# Side-chain recognition at the surface of a Roadblock/LAMTOR2 domain

The target is a Roadblock/LAMTOR2 domain-containing protein from Harpellales fungi, and the sequence shown may be one domain of it. The starting binder is a 94-residue minibinder.

Target sequence: MNNKNVTFSEFLGTSMDLIEGLMLIVITLHGKDILFRNVNQGLDEQKLEQELINQTIKTFDNMEKLGLSTDSVISAMYGGMQIVQFKSGNYYGTMVADSFSNSGQLLELSKSISKALKDLEIDE

Starting binder: GPDLYAPVAQLLSQLYVRIDGGDVIVINLIGDADLSTKELAFLLRFAQLSAFLPAARRRASTDESRERYREAARDFREEIREIAEEFEREMEDN

Here is the predicted structure of the unmutated complex.
């Protein structure tokens, strides 16, 4: 793992500590490879995680097919959770947070992650 | 069938979708925390398509974009059918 990947992983970990209620950040490459995963120790919803990751990829692929911008961030609130989904190039982001988490902070984080991902190009 | 649609209709009654300025799509799913993973995935999928299809339809000014919209609408209906069938099978097994 190169120094940029370590720095990006530290950025994700720091972000998870700064936003109250943020439980999961997953960055996936097209093809469902998980490149970065940060999880709160208390979250144990692997079935939900996998379904949301798959759904994120499918959603942005469908937006592209429809000719809609993939720069949009999708924010969903369900019961006790917030789910934020985004795309940056070939990277797909999925975040899960408590419903009390600040939605504006989560949206700002998704944009910061997208910018950081543009700087983090994996050679090949 | 009607039995298949009753659980779907209840899930859909908990859905609120808003597109906020074109840069953020906000989906409010007002409901119980006990939705299964598949029910949640279905609800999110339905919410996204109910926001995307009208937007794509409003932008469909060419034969190509109208065909993309029609194809997406057909694909959505097929996906709903597949998920509903899977949901029904899981209810029978439980």
């Amino acid at each position: 793992m190169n120094n940029k990947n370590v720095t990006f992983s530290e950025f994700l970990g720091t972000s998870m500590d700064l936003i109250e209620g943020l439980m999961l950040i997953v960055i996936t490459l097209h093809g469902k490879d998980i490149l970065f995963r940060n999880v709160n120790q208390g979250l144990d919803e692997q079935k939900l995680e996998q379904e949301l990751i798959n759904q994120t990829i499918k959603t942005f692929d469908n937006m592209e097919k429809l000719g809609l911008s993939t720069d949009s961030v999708i924010s969903a609130m369900y019961g006790g959770m917030q789910i934020v989904q985004f795309k940056s190039g070939n990277y797909y982001g999925t975040m899960v947070a408590d419903s009390f988490s600040n939605s504006g902070q989560l949206l700002e984080l998704s944009k910061s992650i997208s910018k950081a991902l543009k700087d983090l190009e994996i050679d090949e | 069938g009607p039995d298949l649609y009753a659980p779907v209709a209840q899930l859909l009654s908990q859905l609120y979708v808003r597109i906020d300025g074109g840069d953020v799509i906000v989906i409010n799913l007002i409901g119980d925390a006990d939705l299964s993973t598949k029910e949640l995935a279905f609800l999110l999928r339905f919410a996204q398509l109910s926001a995307f299809l009208p937007a794509a339809r409003r932008r469909a000014s060419t034969d190509e974009s109208r065909e993309r919209y029609r194809e997406a609408a057909r694909d959505f209906r097929e996906e709903i059918r597949e998920i509903a069938e899977e949901f029904e099978r899981e209810m029978e097994d439980n």

The target's site combines a helical surface, running from L48 to L66, with a strand from S72 to Y78 and the nearby M81, I83 and Q85. All structures and binding changes here come from computational modelling rather than measurement. Each mutant is built on the baseline, the best design so far, and compared with it.

## 1. Position 56

After A to G at position 56, in the binder's first helix, predicted affinity is essentially unchanged. Neither design can be placed on the target with confidence, so the missing methyl group cannot be linked to any contact. The starting design remains the baseline.

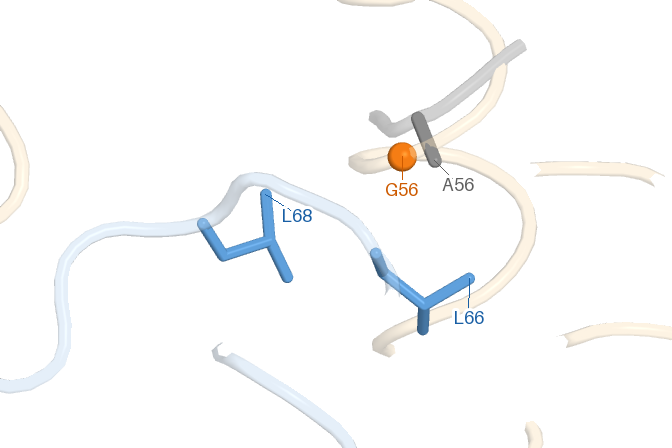
A to G at position 56 near target L66 and L68, with the old side chain gray, the new one orange and target residues blue. Throughout, dashed lines are the polar contacts of just the one model drawn; only those that persist from model to model count as bonds in the text.

## 2. Positions 44 and 75

With L to F at position 44 and D to E at position 75, the baseline is outperformed in predicted binding. A defined binding arrangement now emerges. F44, in the first helix, rests against target Q55, A76 and I83, while E75, in the second, forms a salt bridge with target K65. A broader hydrophobic surface and a longer acidic side chain could each help, but their effects are not separated. Both substitutions are carried forward.

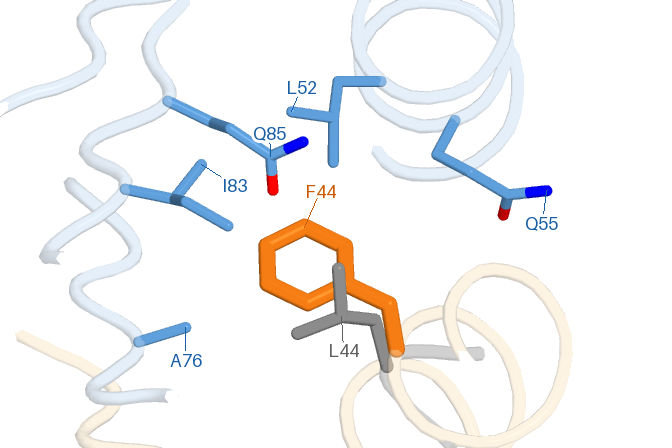
L to F at position 44, with target L52, Q55, A76, I83 and Q85.

## 3. Position 79

The binder bearing E to K at position 79 is predicted to underperform the baseline. E79, in the second helix, only grazes target K58 and N62, yet the mutant has no reliable placement. Reversing the charge probably introduces repulsion from target K58, so E79 stays.

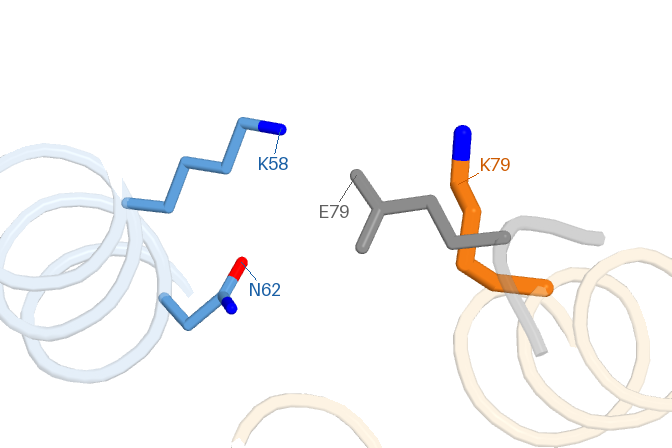
E to K at position 79, with target K58 and N62.

## 4. Positions 45 and 48

Predicted affinity falls after R to N at position 45 and Q to L at position 48, both in the first helix. In the baseline, R45 just brushes target Q55, whereas Q48 hydrogen-bonds to target T59 and Q85 and lies against T59 and I74. The mutant's position is uncertain. Leucine cannot make those hydrogen bonds, a plausible cause, although the loss of R45 may contribute. Neither substitution is kept.

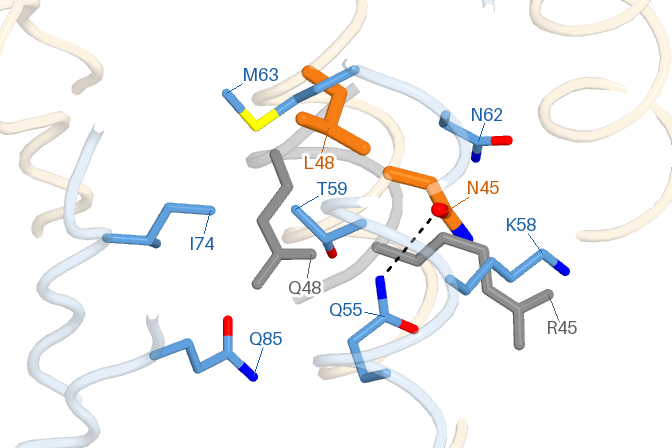
R to N at position 45 and Q to L at position 48, with target Q55, K58, T59, I74 and Q85.

## 5. Positions 40 and 41

With L to P at position 40 and A to G at position 41, the baseline is expected to remain the better binder. L40 meets target Y78 and A41 meets target E51 and Q55, but the mutant yields no dependable complex. Both replacements remove contact surface, and proline and glycine may also destabilize this part of the first helix. The pair is discarded.

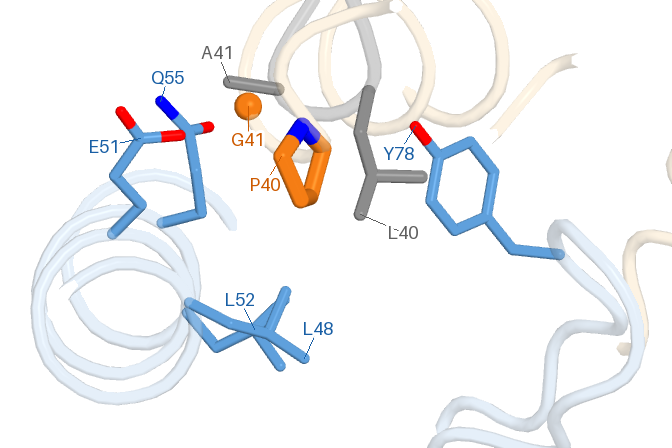
L to P at position 40 and A to G at position 41, with target E51, Q55 and Y78.

## 6. Position 40

The binder bearing L to A at position 40 falls far short of the baseline in predicted binding. The leucine that lay against target Y78 is cut to a methyl group, and the model no longer settles on an arrangement. Alanine suits helices, so lost hydrophobic contact is the likelier explanation in this baseline. L40 is retained.

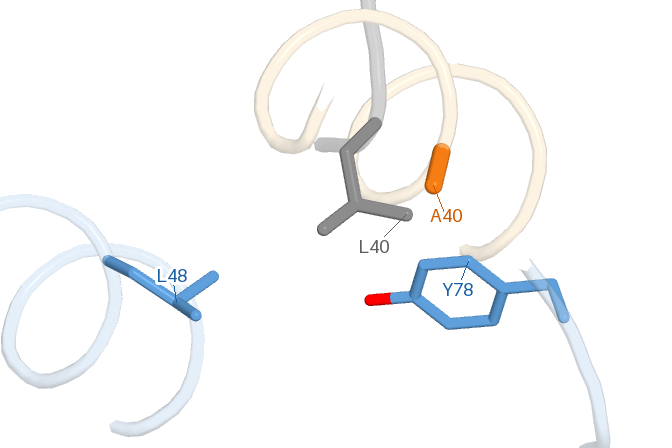
L to A at position 40, with target L48 and Y78.

## 7. Positions 41 and 44

Modelled affinity is reduced after A to V at position 41 and F to K at position 44. The contacts of A41 with target E51 and Q55, and of F44 with target Q55, A76 and I83, give way to an unresolved interface. Lysine would put a charge on a largely nonpolar patch, and branched valine is less favorable in a helix. Either could be responsible, and neither is kept.

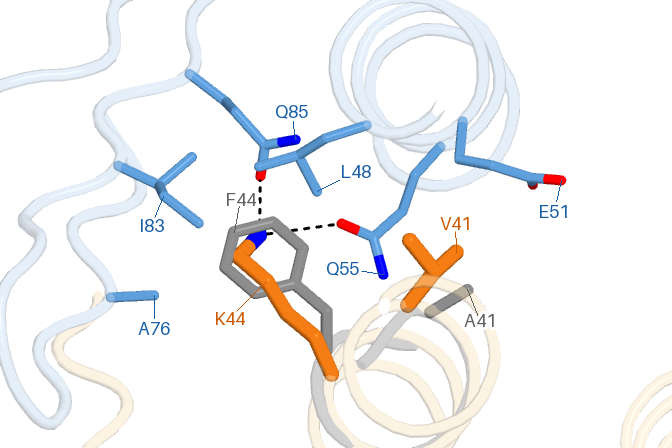
A to V at position 41 and F to K at position 44, with target E51, Q55, A76 and I83.

## 8. Position 31

Against G to H at position 31, the baseline keeps its lead in predicted binding. G31 lies in a binder loop without consistent target contact, yet the mutant cannot be positioned reliably. The contacts offer no explanation, though the loop may need the backbone freedom of glycine, which stays.

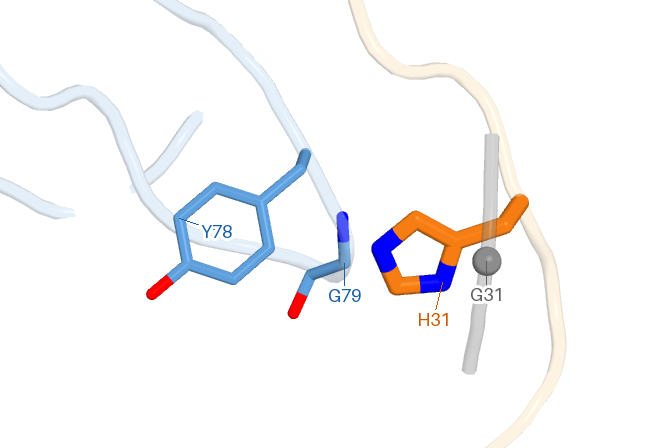
G to H at position 31, with target Y78 and G79.

## 9. Position 27

The binder bearing I to Y at position 27 is computed to bind less well than the baseline. I27, in the binder's second strand, forms backbone hydrogen bonds with target S75 and M77, and its side chain touches target A76. The mutant's placement is doubtful. A bulky ring may prevent the strands from approaching closely enough to pair, and I27 is retained.

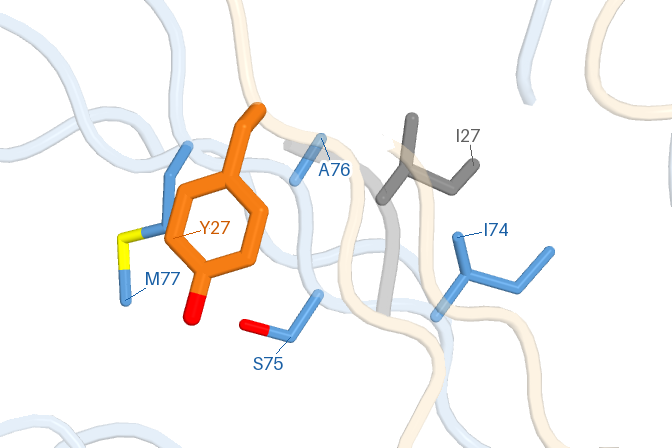
I to Y at position 27, with the mutant laid onto the earlier design's pose beside target I74, S75, A76 and M77.

## 10. Position 26

Predicted affinity holds about level after V to H at position 26. Both side chains merely skim target S75, and a new contact between binder F44 and target Y78 brings no clear advantage. Neighboring side chains on a strand point in opposite directions, which may explain why position 26 accepts a ring more readily than position 27. The baseline stands.

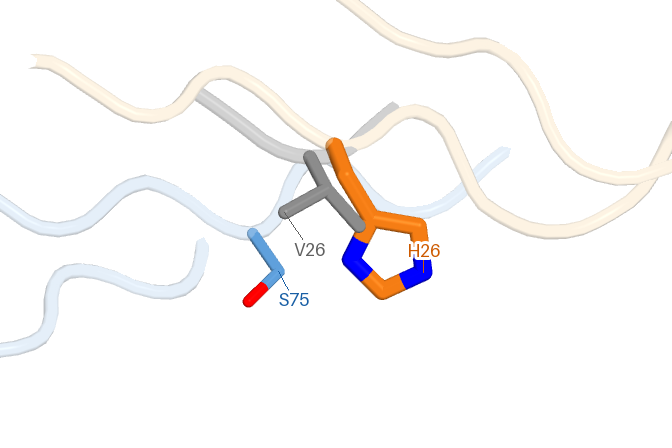
V to H at position 26, with target S75.

## 11. Positions 23 and 32

With D to I at position 23 and D to E at position 32, the baseline is still the stronger predicted binder. D23, in the second strand, pairs through its backbone with target V73, while the loop residue D32 has no lasting target contact. The mutant lacks a well-defined complex. Isoleucine could make the same backbone bond, so the contacts do not explain the loss. Both aspartates stay.

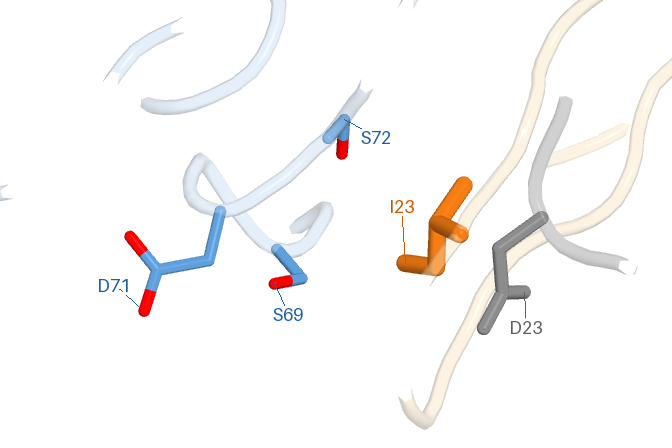
D to I at position 23, with target S69, D71 and S72.

## 12. Positions 41 and 76

The binder bearing A to L at position 41 and F to V at position 76 is predicted to outperform the baseline. L41 keeps the contact with target E51, reaches target L48 and makes a hydrogen bond involving backbone with target Q55. In the second helix, V76 meets target L66, whereas F76 had no regular partner.

Elsewhere, binder G22 gains a backbone hydrogen bond to target S72, and binder R45 touches target K58 and hydrogen-bonds to T59, while binder T37 leaves target E51. Better hydrophobic fit at either position could account for the gain. Both substitutions enter the baseline.

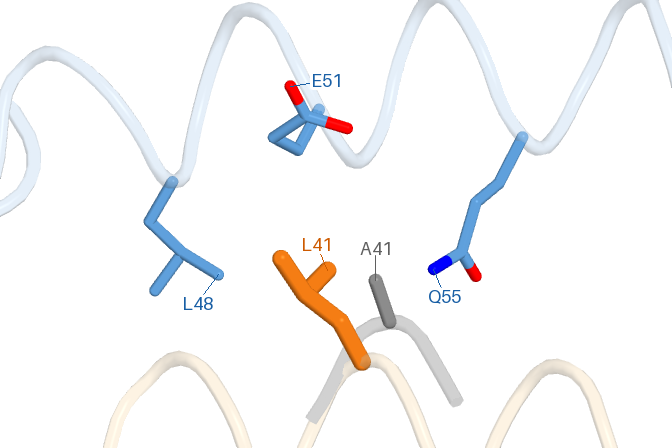
A to L at position 41, with target L48, E51 and Q55.

## 13. Position 40

Expected affinity is about the same after L to A at position 40 in this baseline. A40 still touches target Y78, and binder L35 gains a backbone hydrogen bond to that residue, while binder R45 loses its contacts with target K58 and T59. The same substitution was very costly in mutant 6, which suggests that L41, V76 or both make the interface less dependent on L40. With no advantage to alanine, leucine stays.

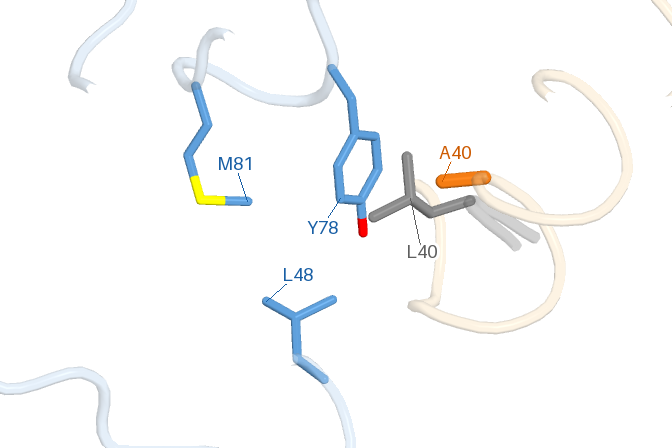
L to A at position 40, with target L48, Y78 and M81.

## 14. Position 49

With L to T at position 49, in the first helix, the baseline is surpassed by a wide margin in predicted binding. L49 lay against target N62, whereas T49 hydrogen-bonds to target Q55. Binder Q48 now touches target Q55, and binder V76 reaches target N62. Binder T37 and F44 lose contact with target L48 and A76 respectively, and L41 loses its hydrogen bond to target Q55.

A small polar side chain plausibly suits these amide-bearing neighbors better than leucine and lets the helices settle differently. T49 is carried forward.

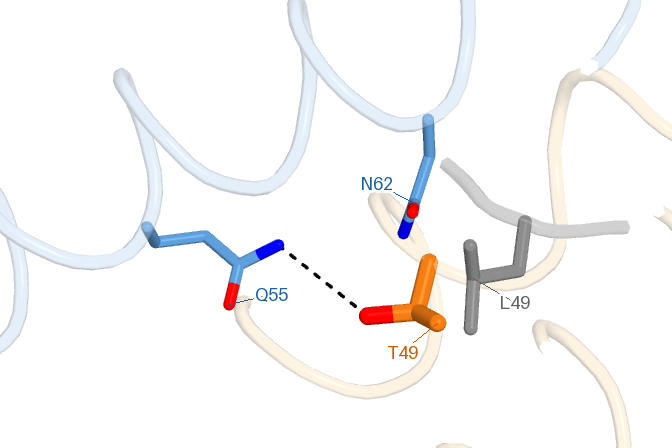
L to T at position 49, with target Q55 and N62.

## 15. Position 52

The binder bearing F to L at position 52 exceeds the baseline in predicted affinity. In the first helix, F52 contacted target T59, M63, L68 and I74; L52 keeps M63 and turns to N62 and L66. Binder D23 and A33 gain backbone hydrogen bonds to target S72 and Y78 respectively, and binder V24 meets target V73. Binder I25 leaves target S72, and binder F44 leaves target L52 and Q55.

The smaller, flexible side chain may fit the target helix while allowing better seating along the strand. This mutant becomes the baseline.

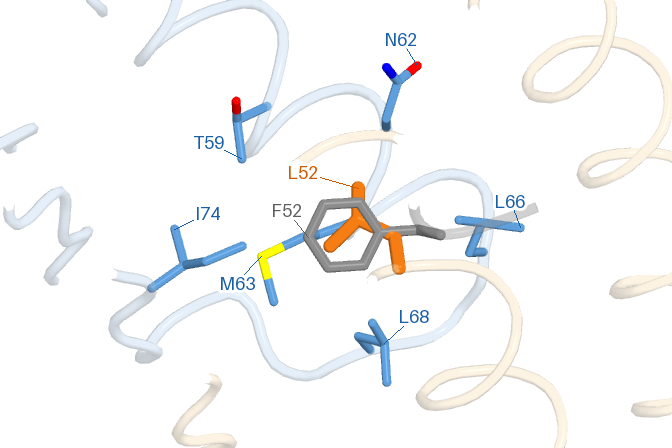
F to L at position 52, with target T59, N62, M63, L66, L68 and I74.

## 16. Positions 27 and 48

Computed affinity declines after I to F at position 27 and Q to T at position 48. I27 lay against target I74 and A76 and paired with the backbone of S75 and M77, but F27 only brushes S75. T48 retains target I74 while losing A76 and the hydrogen bond to Q85, probably for lack of reach.

Binder V24 and A33 also lose their contacts with target V73 and Y78, and binder F44 shifts from target M77 toward L52, Q55 and Q85. The strand pairing appears to loosen, and neither substitution is kept.

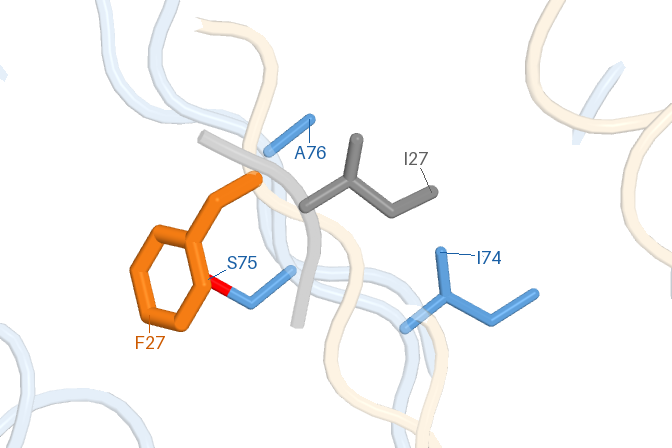
I to F at position 27 in the double mutant, with target I74, S75 and A76.

## 17. Position 27

With I to F at position 27 alone, the baseline remains ahead in predicted binding. F27 keeps target I74 and the backbone bond to S75, but loses A76 and the bond to M77. Binder V24, A33 and F44 again lose target V73, Y78 and M77 respectively. Phenylalanine is therefore enough to lower the prediction, leaving the cost of T48 unknown. Together with the tyrosine mutant, this suggests that an aromatic ring crowds the strand junction. I27 stays.

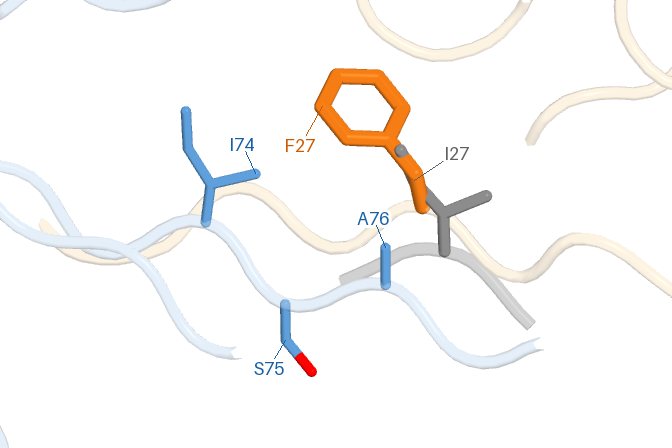
I to F at position 27 alone, with target I74, S75 and A76.

## 18. Positions 26 and 38

The binder bearing V to L at position 26 and K to Y at position 38 is predicted to trail the baseline. V26 lightly touches target S75 and L107, and L26 only S75. Position 38, in the first helix, makes no persistent target contact with either residue.

Farther away, binder D23 and V24 lose their hold on target V73, and binder A33 its bond to target Y78. Binder F44 gains target L52 and Q55, and binder Q48 a hydrogen bond to Q55. Weaker strand pairing may explain the decline, but the local contacts do not show which substitution causes it. Both are dropped.

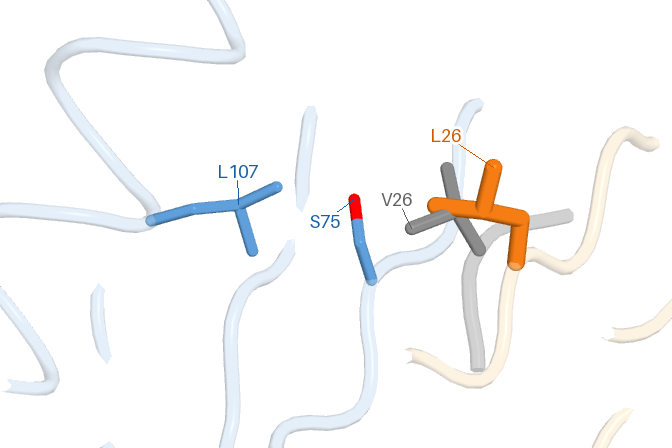
V to L at position 26, with target S75 and L107.

## The resulting design

The best design is mutant 15, which is predicted to bind far better than the start and has a confidently modelled interface. It carries L41, F44, T49, L52, E75 and V76.

Final sequence: GPDLYAPVAQLLSQLYVRIDGGDVIVINLIGDADLSTKELLFLFRFAQTSALLPAARRRASTDESRERYREAAREVREEIREIAEEFEREMEDN

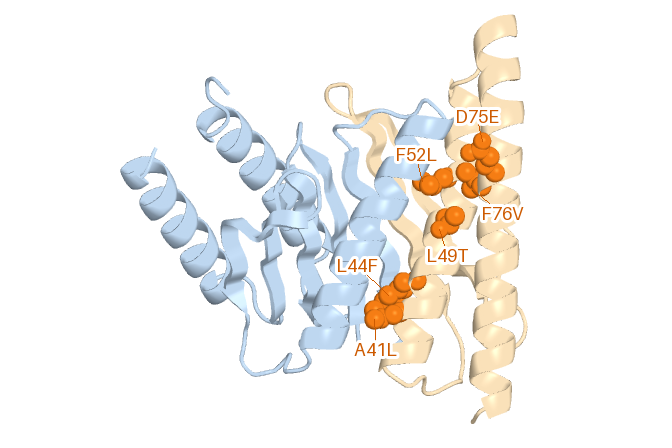
The final complex, with the target pale blue, the binder pale orange and the side chains that differ from the start as orange spheres.

## What the target asks of a binder

The predictions favor a binder strand paired with target V73, S75 and M77 through the backbones of D23, I25, I27 and L29. Position 27 does better with isoleucine than with either aromatic residue tried.

Along the first helix, they favor hydrophobic side chains: L41 against target L48, E51 and L52, and F44 against target A76, M77, Y78, M81 and I83. Binder L40 helps cover target Y78, although its importance depends on the surrounding design. Binder Q48 supplies a long polar side chain that reaches target Q85. Threonine is strongly preferred to leucine at position 49, though its hydrogen bond to target Q55 is not among the final contacts. Leucine is preferred to phenylalanine at position 52, where it joins binder V76 around target N62 and L66.

On the second helix, the modelled interface favors acidic residues, with E75 and E79 forming salt bridges to target K65 and K58. The predictions argue against a positive charge at position 79, an aromatic ring at position 27 and histidine in place of G31. Lysine at position 44 and proline or glycine at positions 40 and 41 also warrant caution, although they were tried only in paired substitutions.